# A nanobody interface on a Nocardioides MaoC family dehydratase

The starting design was a 124-residue nanobody that sat on a MaoC family dehydratase from Nocardioides through CDR2 and CDR3. All structures and binding outcomes here were computed, not measured.

Target sequence: MRVFTTFEEVAEAAGTDLGTSDWVTIDQRRVNQFADATGDHQWIHVDLERAKQGPFGGTIAHGYLTLSLLPWLGSQVFTLRTPGAKLNYGLNKVRFPNPLLVGRRIRLHVHLAEVSDIPKGKQLVVRHTVEIEDEQKPACVAETVVLLLP

Starting nanobody: QVQLVESGGGLVQAGDSLRLACAASGITNDNYVMGWFRQAPGKEREYIARIILIFDYTYYADSVKGRYTISRDNAKNTAYLQMNSLKPEDTANYYCAAWDLLVTEISAEGAKYWGQGTQVTVSS

In silico complex, binder last:
Amino acid sequence: MRVFTTFEEVAEAAGTDLGTSDWVTIDQRRVNQFADATGDHQWIHVDLERAKQGPFGGTIAHGYLTLSLLPWLGSQVFTLRTPGAKLNYGLNKVRFPNPLLVGRRIRLHVHLAEVSDIPKGKQLVVRHTVEIEDEQKPACVAETVVLLLP
Amino acid sequence: QVQLVESGGGLVQAGDSLRLACAASGITNDNYVMGWFRQAPGKEREYIARIILIFDYTYYADSVKGRYTISRDNAKNTAYLQMNSLKPEDTANYYCAAWDLLVTEISAEGAKYWGQGTQVTVSS
């Protein structure tokens, strides 16, 4: 795990890979819990028998579930202990290139793409790839924007 | 209007390979599943393989797993079926099919579009 304590350390890491998380299995229980929390009970996520007959051959995780796991998985890769506030400002781009069949393992790869100066502090562009075990295409690719406000 | 046109069928010997193509006109986005069925004389139409266009995700019937590969060419709106290690039992009329992306069942009855078929004959 990378731990950043100064803005200089963060700036020096710009353009580098920060590492990967451990593998985690995405099971049906987690998908059902996410469906309950969001109200998205579309049959492709929660109806095992119908999904088995459908296009994916089984249930798939919500794309938004894979995006929502970034803070948890990302905490295994790096920590910002710089002075001041850290604001999740938004996302530049999110894509879900590959379906995530329930029962597969995923991990997060983190790349610190950019660190730039802004009037109130620093802006980080952090590129996330949610990899699926034994598959070439990721479940999610997302660029997050974090503001460091001293 | 979606139209599917198969090509590449013919007469081959057991053990040979053959590549079928399904050209799709009217598919302007990747919100479809494309796939193949076959029908031997006197038999019901048999599901073979499918590809989910937006993901390039593939699935195969057990009868052809390991011998057939489905793929597609985005630039040409064409799905391909590569058939290897062909057997006389693979002799059939091969049909290209398409479903809406979120069809509830991958089946002949669920298919929205069909091609005309292309004959594959495998001699012993």
């Amino acid at each position: 795990m990378r731990v950043f304590t100064t803005f200089e350390e963060v700036a020096e890491a710009a353009g580098t890979d920060l590492g990967t998380s451990d593998w985690v299995t995405i099971d049906q229980r987690r998908v059902n819990q996410f469906a309950d929390a969001t109200g998205d009970h579309q049959w492709i996520h929660v109806d095992l028998e119908r999904a088995k007959q459908g296009p994916f051959g089984g249930t798939i995780a919500h794309g938004y579930l894979t995006l929502s796991l970034l803070p948890w998985l990302g905490s295994q890769v790096f920590t910002l202990r710089t002075p001041g506030a850290k604001l999740n400002y938004g996302l530049n781009k999110v894509r879900f290139p590959n379906p995530l069949l329930v029962g597969r393992r995923i991990r997060l790869h983190v790349h610190l793409a950019e660190v730039s100066d802004i009037p109130k502090g620093k802006q980080l562009v952090v590129r996330h790839t949610v990899e699926i075990e034994d598959e070439q295409k990721p479940a999610c690719v997302a660029e997050t924007v974090v503001l460091l406000l001293p | 209007q979606v139209q599917l046109v198969e090509s590449g069928g013919g007469l081959v010997q057991a053990g040979d390979s053959l590549r079928l193509a399904c050209a799709a006109s009217g598919i302007t986005n990747d919100n479809y599943v494309m796939g193949w069925f076959r029908q031997a004389p006197g038999k019901e139409r048999e599901y073979i393989a499918r590809i989910i266009l937006i993901f390039d995700y593939t699935y195969y019937a057990d009868s052809v797993k390991g011998r057939y590969t489905i793929s597609r060419d985005n630039a040409k709106n064409t799905a391909y079926l590569q058939m290897n290690s062909l057997k006389p039992e693979d002799t059939a009329n091969y049909y290209c099919a398409a479903w809406d992306l979120l069809v509830t069942e991958i089946s002949a009855e669920g298919a929205k579009y069909w091609g005309q078929g292309t004959q594959v004959t495998v001699s012993s």

Numbering runs sequentially along each chain, without an antibody numbering scheme. In CDR2, Arg50 lay against target Pro55 and hydrogen-bonded to its backbone, while Ile52 covered target Pro55 and Phe56. Binder Phe55 nestled against target Phe56, Pro97, Asn98 and Pro99, with a backbone hydrogen bond to target Lys137. Binder Tyr57 rested on target Pro99 and Leu101.

In CDR3, Leu102 met target Ile44, and Thr104 met target Trp43 and Arg50. Binder Ile106 leaned on target Pro55 and shared a backbone-to-backbone hydrogen bond with target Gln53.

Each variant was made from, and compared with, the working design, meaning the best one so far. All substitutions were on the binder.

## Around the target's Pro55 and Pro99 loops

Variant R50A+Y57R had far lower predicted affinity than the working design. It could not be placed reliably on the target, so there were no new contacts to inspect. Alanine cannot supply binder Arg50's side-chain hydrogen bond to target Pro55, and arginine removed the ring that lay on target Pro99 and Leu101. Either could have mattered.

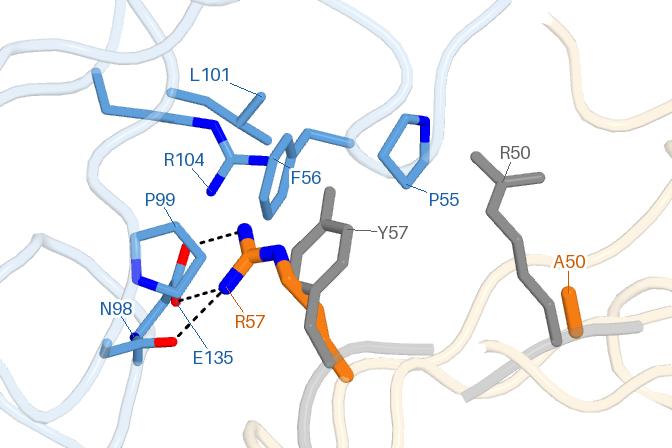
R50A+Y57R near target Pro55, Pro99, Leu101 and Glu135, with old side chains gray, new ones orange and target residues blue. Dashes in these pictures mark polar contacts in a single prediction; the text counts only contacts that most of the models share.

When R50W+I106L was introduced, the modelled complex was much weaker, again without a dependable pose. Both original residues had touched target Pro55. Tryptophan offers plenty of surface for a proline ring, but it lacks arginine's flexible reach toward a backbone carbonyl.

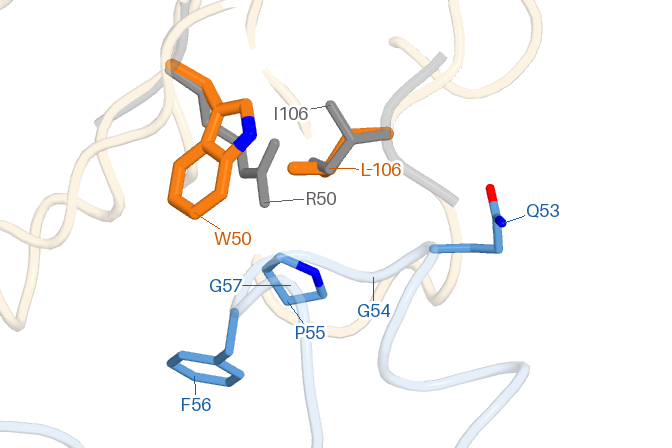
R50W+I106L laid onto the earlier design's pose, beside target Gln53, Pro55 and Phe56.

F55V+Y57R was worth a look because it impaired predicted binding. Of the patch that binder Phe55 had covered, valine reached only target Pro99, and the backbone bond to target Lys137 disappeared. Binder Arg57 hydrogen-bonded to target Asn98 and the Pro99 backbone and formed a salt bridge with Glu135. The lost aromatic packing probably outweighed those polar gains.

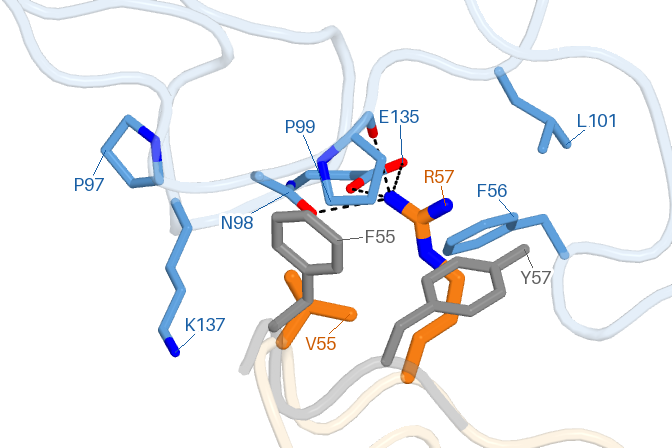
F55V+Y57R with target Phe56, Asn98, Pro99, Glu135 and Lys137.

Variant R50S+V103I showed a large drop in computed affinity and no trustworthy placement. Serine can hydrogen-bond, but is probably too short to reach target Pro55 as arginine had. Binder Val103 had only grazed target Trp43, Gly54 and Pro55, and the effect of enlarging it could not be separated out.

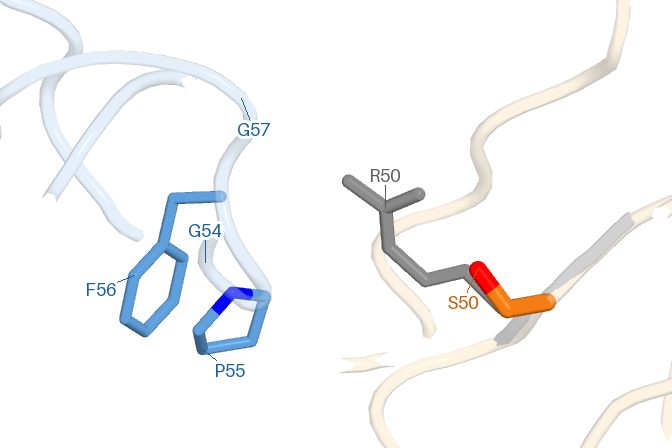
R50S laid onto the earlier design's pose, near target Gly54, Pro55 and Phe56.

With F55W+I106L, the predicted complex was weaker. Tryptophan kept the phenylalanine's contacts and added a hydrogen bond to the backbone of target Phe96, while leucine preserved those of Ile106. Elsewhere, however, binder Arg50 stopped packing against target Pro55, and binder Leu102 left target Ile44. The larger ring or the relocated branch may have nudged the nanobody, trading packing for a local bond.

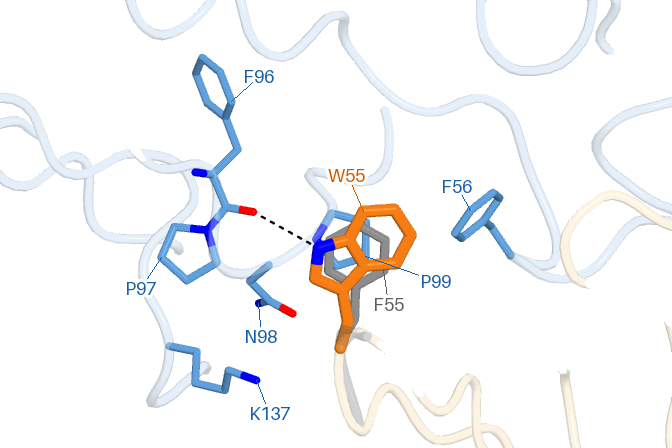
F55W among target Phe56, Phe96, Pro97, Asn98 and Pro99.

## The Trp43 helix and the CDR2 surface

V103L+T104M greatly impaired predicted binding and left the pose unresolved. Binder Thr104 had fitted against target Trp43 and Arg50, with Val103 at the fringe of the interface. Both replacements were longer, so crowding beside these helical residues was a plausible cause.

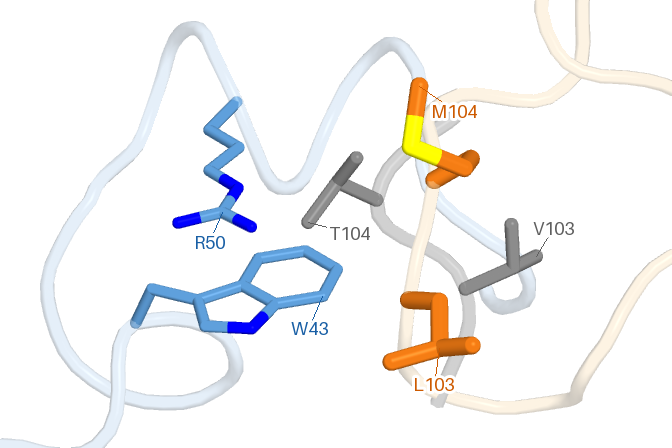
V103L+T104M beside target Trp43 and Arg50.

Variant R50V+T104S also fell far below the working design in computed affinity, with no reliable pose. Valine has no polar group to offer the target Pro55 backbone, and serine lacks the methyl that threonine could present to target Trp43. I suspected the lost arginine more, given the earlier variants at that position.

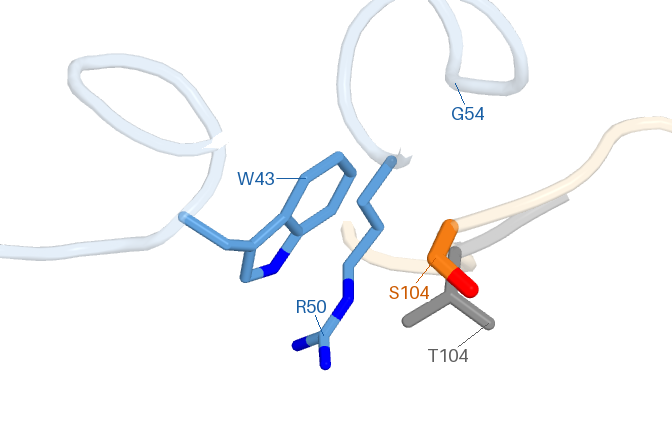
T104S laid onto the earlier design's pose, near target Trp43, Arg50 and Gly54.

When Y57R+T104P was introduced, the modelled complex was tighter, and this became the working design. Binder Arg57 gave up tyrosine's contact with target Leu101 but still lay on Pro99, hydrogen-bonded to Asn98 and formed a salt bridge with Glu135. Those interactions apparently offset having the like charge of target Arg104 nearby.

Binder Pro104 only brushed target Trp43, Arg50, Gln53 and Gly54, though it may have stiffened CDR3. Binder Glu105 gained packing against target Gln53, while binder Arg50 lost its packing against Pro55 but kept the hydrogen bond. Neither substitution could be credited alone.

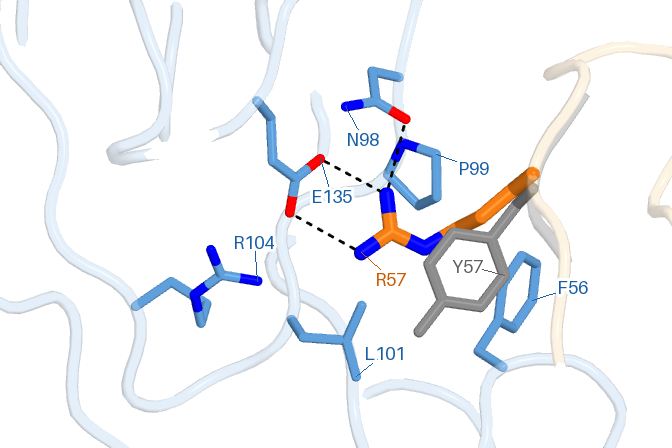
Y57R with target Asn98, Pro99, Leu101, Arg104 and Glu135.

R50G+D56Y severely impaired predicted binding, and no convincing pose emerged. Glycine removed the side chain that bonded to the target Pro55 backbone. Binder Asp56 had made only glancing contact with target Lys137, but tyrosine also erased a negative charge near that lysine.

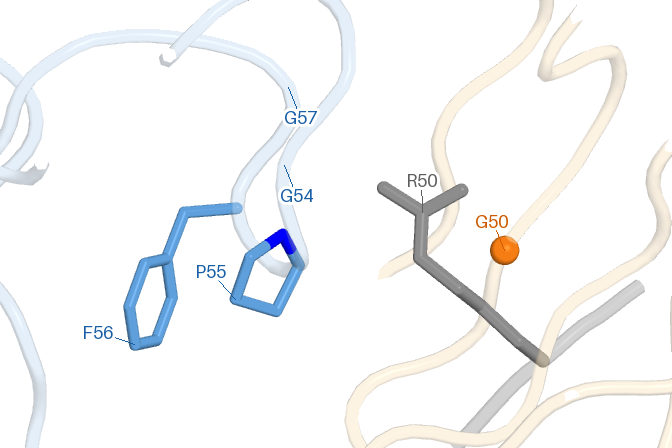
R50G beside target Gly54, Pro55, Phe56 and Gly57.

Variant I52W+F55Y had much lower computed affinity and could not be positioned with confidence. Binder Ile52 and Phe55 had both pressed against target Phe56. A bulky indole and an added hydroxyl may have been more than that shared, largely nonpolar surface could accommodate.

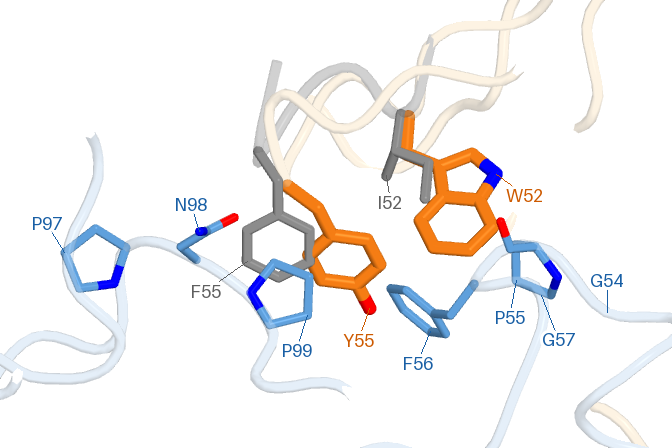
I52W+F55Y laid onto the earlier design's pose, with target Pro55, Phe56, Pro97 and Pro99.

## CDR3 away from the target, and the CDR2 contacts

When W99F+A111V was introduced, the predicted complex was tighter, so both substitutions joined Y57R+T104P in the working design. Neither position touched the target consistently, before or after, although binder Arg50 regained its packing against target Pro55. Direct contacts did not explain the gain. A smaller aromatic and a larger aliphatic side chain may have changed how CDR3 settled against the rest of the nanobody.

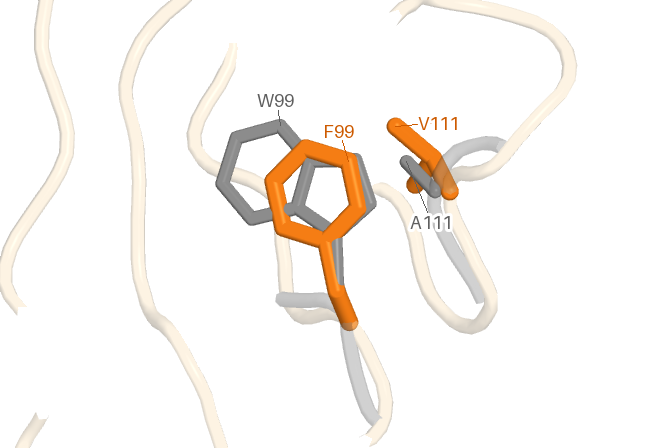
W99F+A111V, with no target residue close enough to be drawn.

R50Y+F55L sharply impaired modelled binding and gave no dependable pose. It altered the binder's contacts with both target loops at once. Tyrosine cannot reproduce arginine's charged tip at target Pro55, and leucine lacks the flat face that had spanned target Phe56 and Pro97 through Pro99.

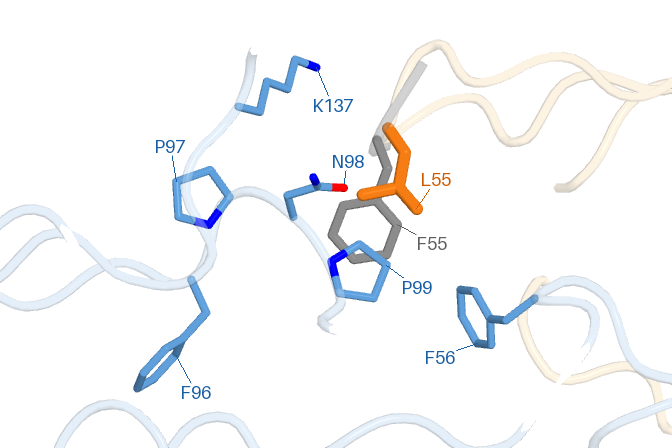
F55L with target Phe56, Pro97, Asn98 and Pro99.

Variant R57G+Y59F decreased predicted affinity. Glycine made no lasting contact, giving up the arginine's interactions with target Asn98, Pro99 and Glu135. Binder Tyr59 had both rested on target Phe56 and hydrogen-bonded to its backbone, whereas phenylalanine kept only the packing. The result suggested that these polar contacts were useful, without showing which mattered more.

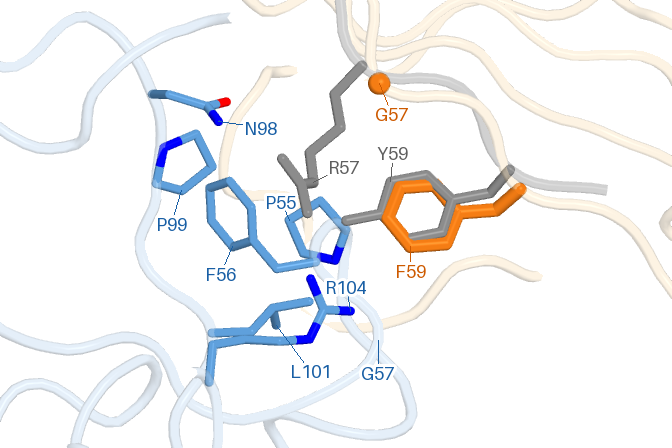
R57G+Y59F near target Phe56, Asn98, Pro99 and Arg104.

## Around target Ile44 and Gln53, and the Phe56 patch

With L102T+V103I, the computed complex was far weaker. Binder Thr102 lost leucine's contact with target Ile44 and merely skimmed Trp43, while Ile103 stayed as peripheral as valine had been. A new hydrogen bond from binder Arg50 to the target Gly54 backbone did not compensate. Threonine was probably too short and polar for the Ile44 surface.

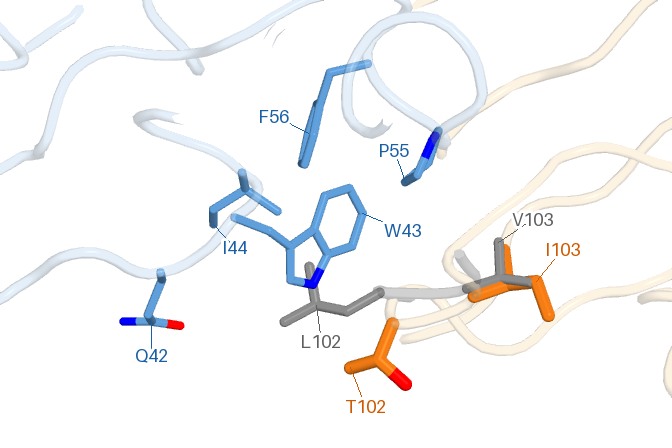
L102T+V103I beside target Trp43, Ile44 and Pro55.

F55L+I106L greatly impaired predicted binding, leaving the placement uncertain. It removed the ring against target Phe56 and reshaped the side chain against Pro55. Leucine at binder position 106 had kept its contacts in an earlier variant, which made F55L more suspect. Size alone was no explanation, since the variant carrying the smaller valine there had still docked.

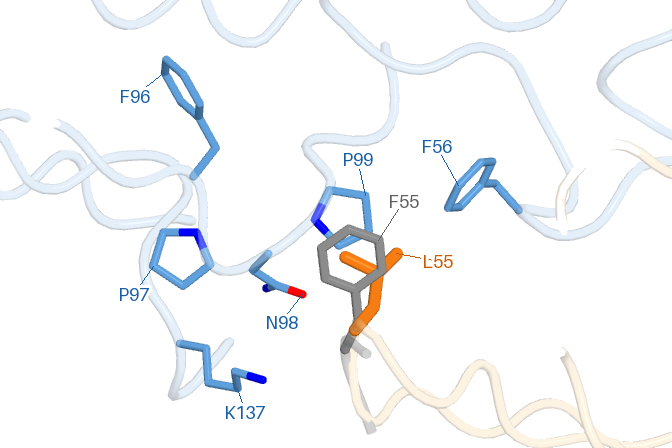
F55L laid onto the earlier design's pose, near target Phe56, Pro97, Pro99 and Lys137.

Variant P104G+E105K roughly matched the working design in predicted affinity and was not carried forward. Glycine kept proline's light contacts around target Trp43, and lysine lay against target Gln53 as glutamate had. Tolerance of this charge reversal suggested that side-chain length mattered more than charge at binder position 105. It also cast doubt on any need for proline's rigidity.

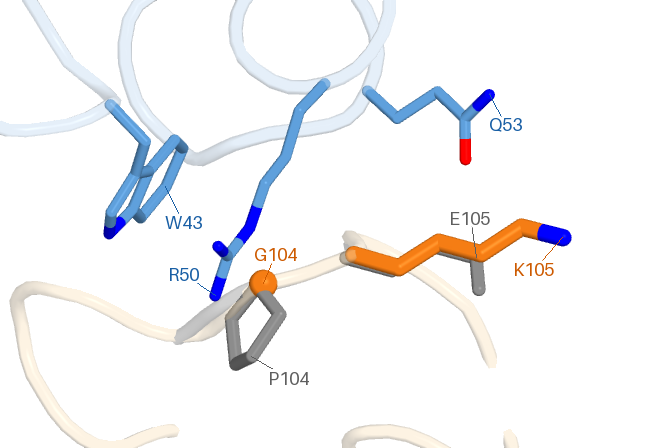
P104G+E105K with target Trp43, Arg50 and Gln53.

When L102F+E105D was introduced, the modelled complex was weaker. Binder Phe102 kept the contact with target Ile44 and added Phe56, and binder Pro104 settled against target Trp43. The shorter Asp105, however, scarcely reached target Gln53. That loss, or an awkward fit of the new ring, may have outweighed the extra packing.

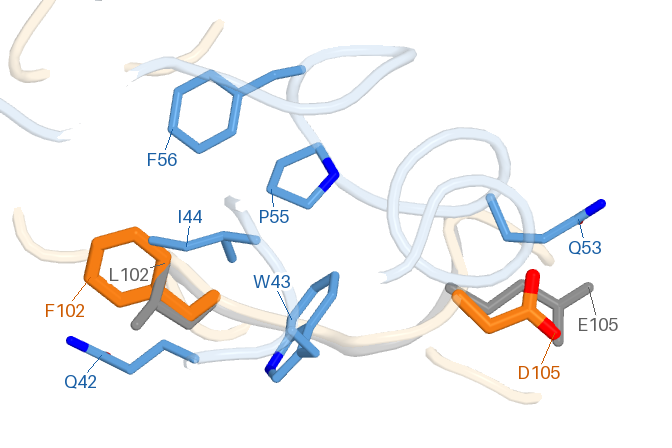
L102F+E105D near target Trp43, Ile44, Gln53 and Phe56.

## What the target wants from a binder

The best design overall carried Y57R+W99F+T104P+A111V. It was predicted to bind far better than the start, with moderate confidence in the modelled interface.

Its sequence: QVQLVESGGGLVQAGDSLRLACAASGITNDNYVMGWFRQAPGKEREYIARIILIFDRTYYADSVKGRYTISRDNAKNTAYLQMNSLKPEDTANYYCAAFDLLVPEISAEGVKYWGQGTQVTVSS

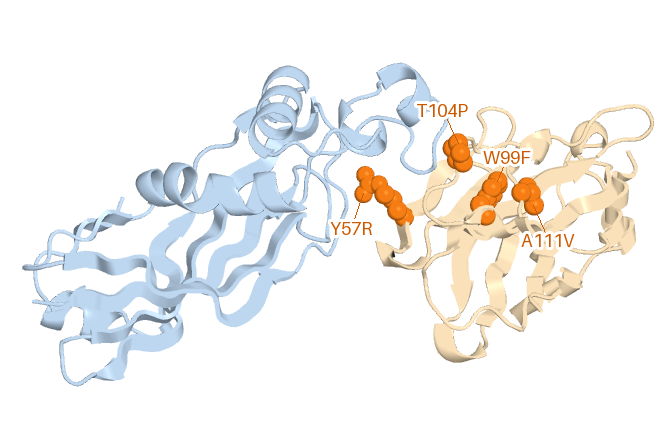
The whole final complex, with the target pale blue, the binder pale orange and side chains that differ from the start as orange spheres.

Every variant changed two residues, so preferences at single positions remained inferences. The predictions favored close coverage of target Pro55 and Phe56, using compact hydrophobic side chains at binder Ile52 and Ile106, with the latter's backbone bonded to target Gln53. Binder Arg50 and Tyr59 combined packing with hydrogen bonds to that target loop's backbone. Every variant that replaced binder Arg50, whether with something small, polar or aromatic, lost a reliable pose.

Between target Phe56 and the Pro97 to Pro99 stretch, the predictions favored phenylalanine at binder position 55 over valine, leucine, tyrosine or tryptophan. With that ring in place, they favored a long, positive side chain at position 57, reaching target Asn98 and Glu135.

In CDR3, they favored leucine at 102 against target Ile44, a small residue at 104, and a side chain at 105 long enough to meet target Gln53, apparently of either charge. The Phe99 and Val111 pair was favored despite making no steady target contact. The changes to avoid, by these predictions, were replacing binder Arg50 or Phe55, adding bulk at 52, 103 or 104, and putting a short polar residue at 102.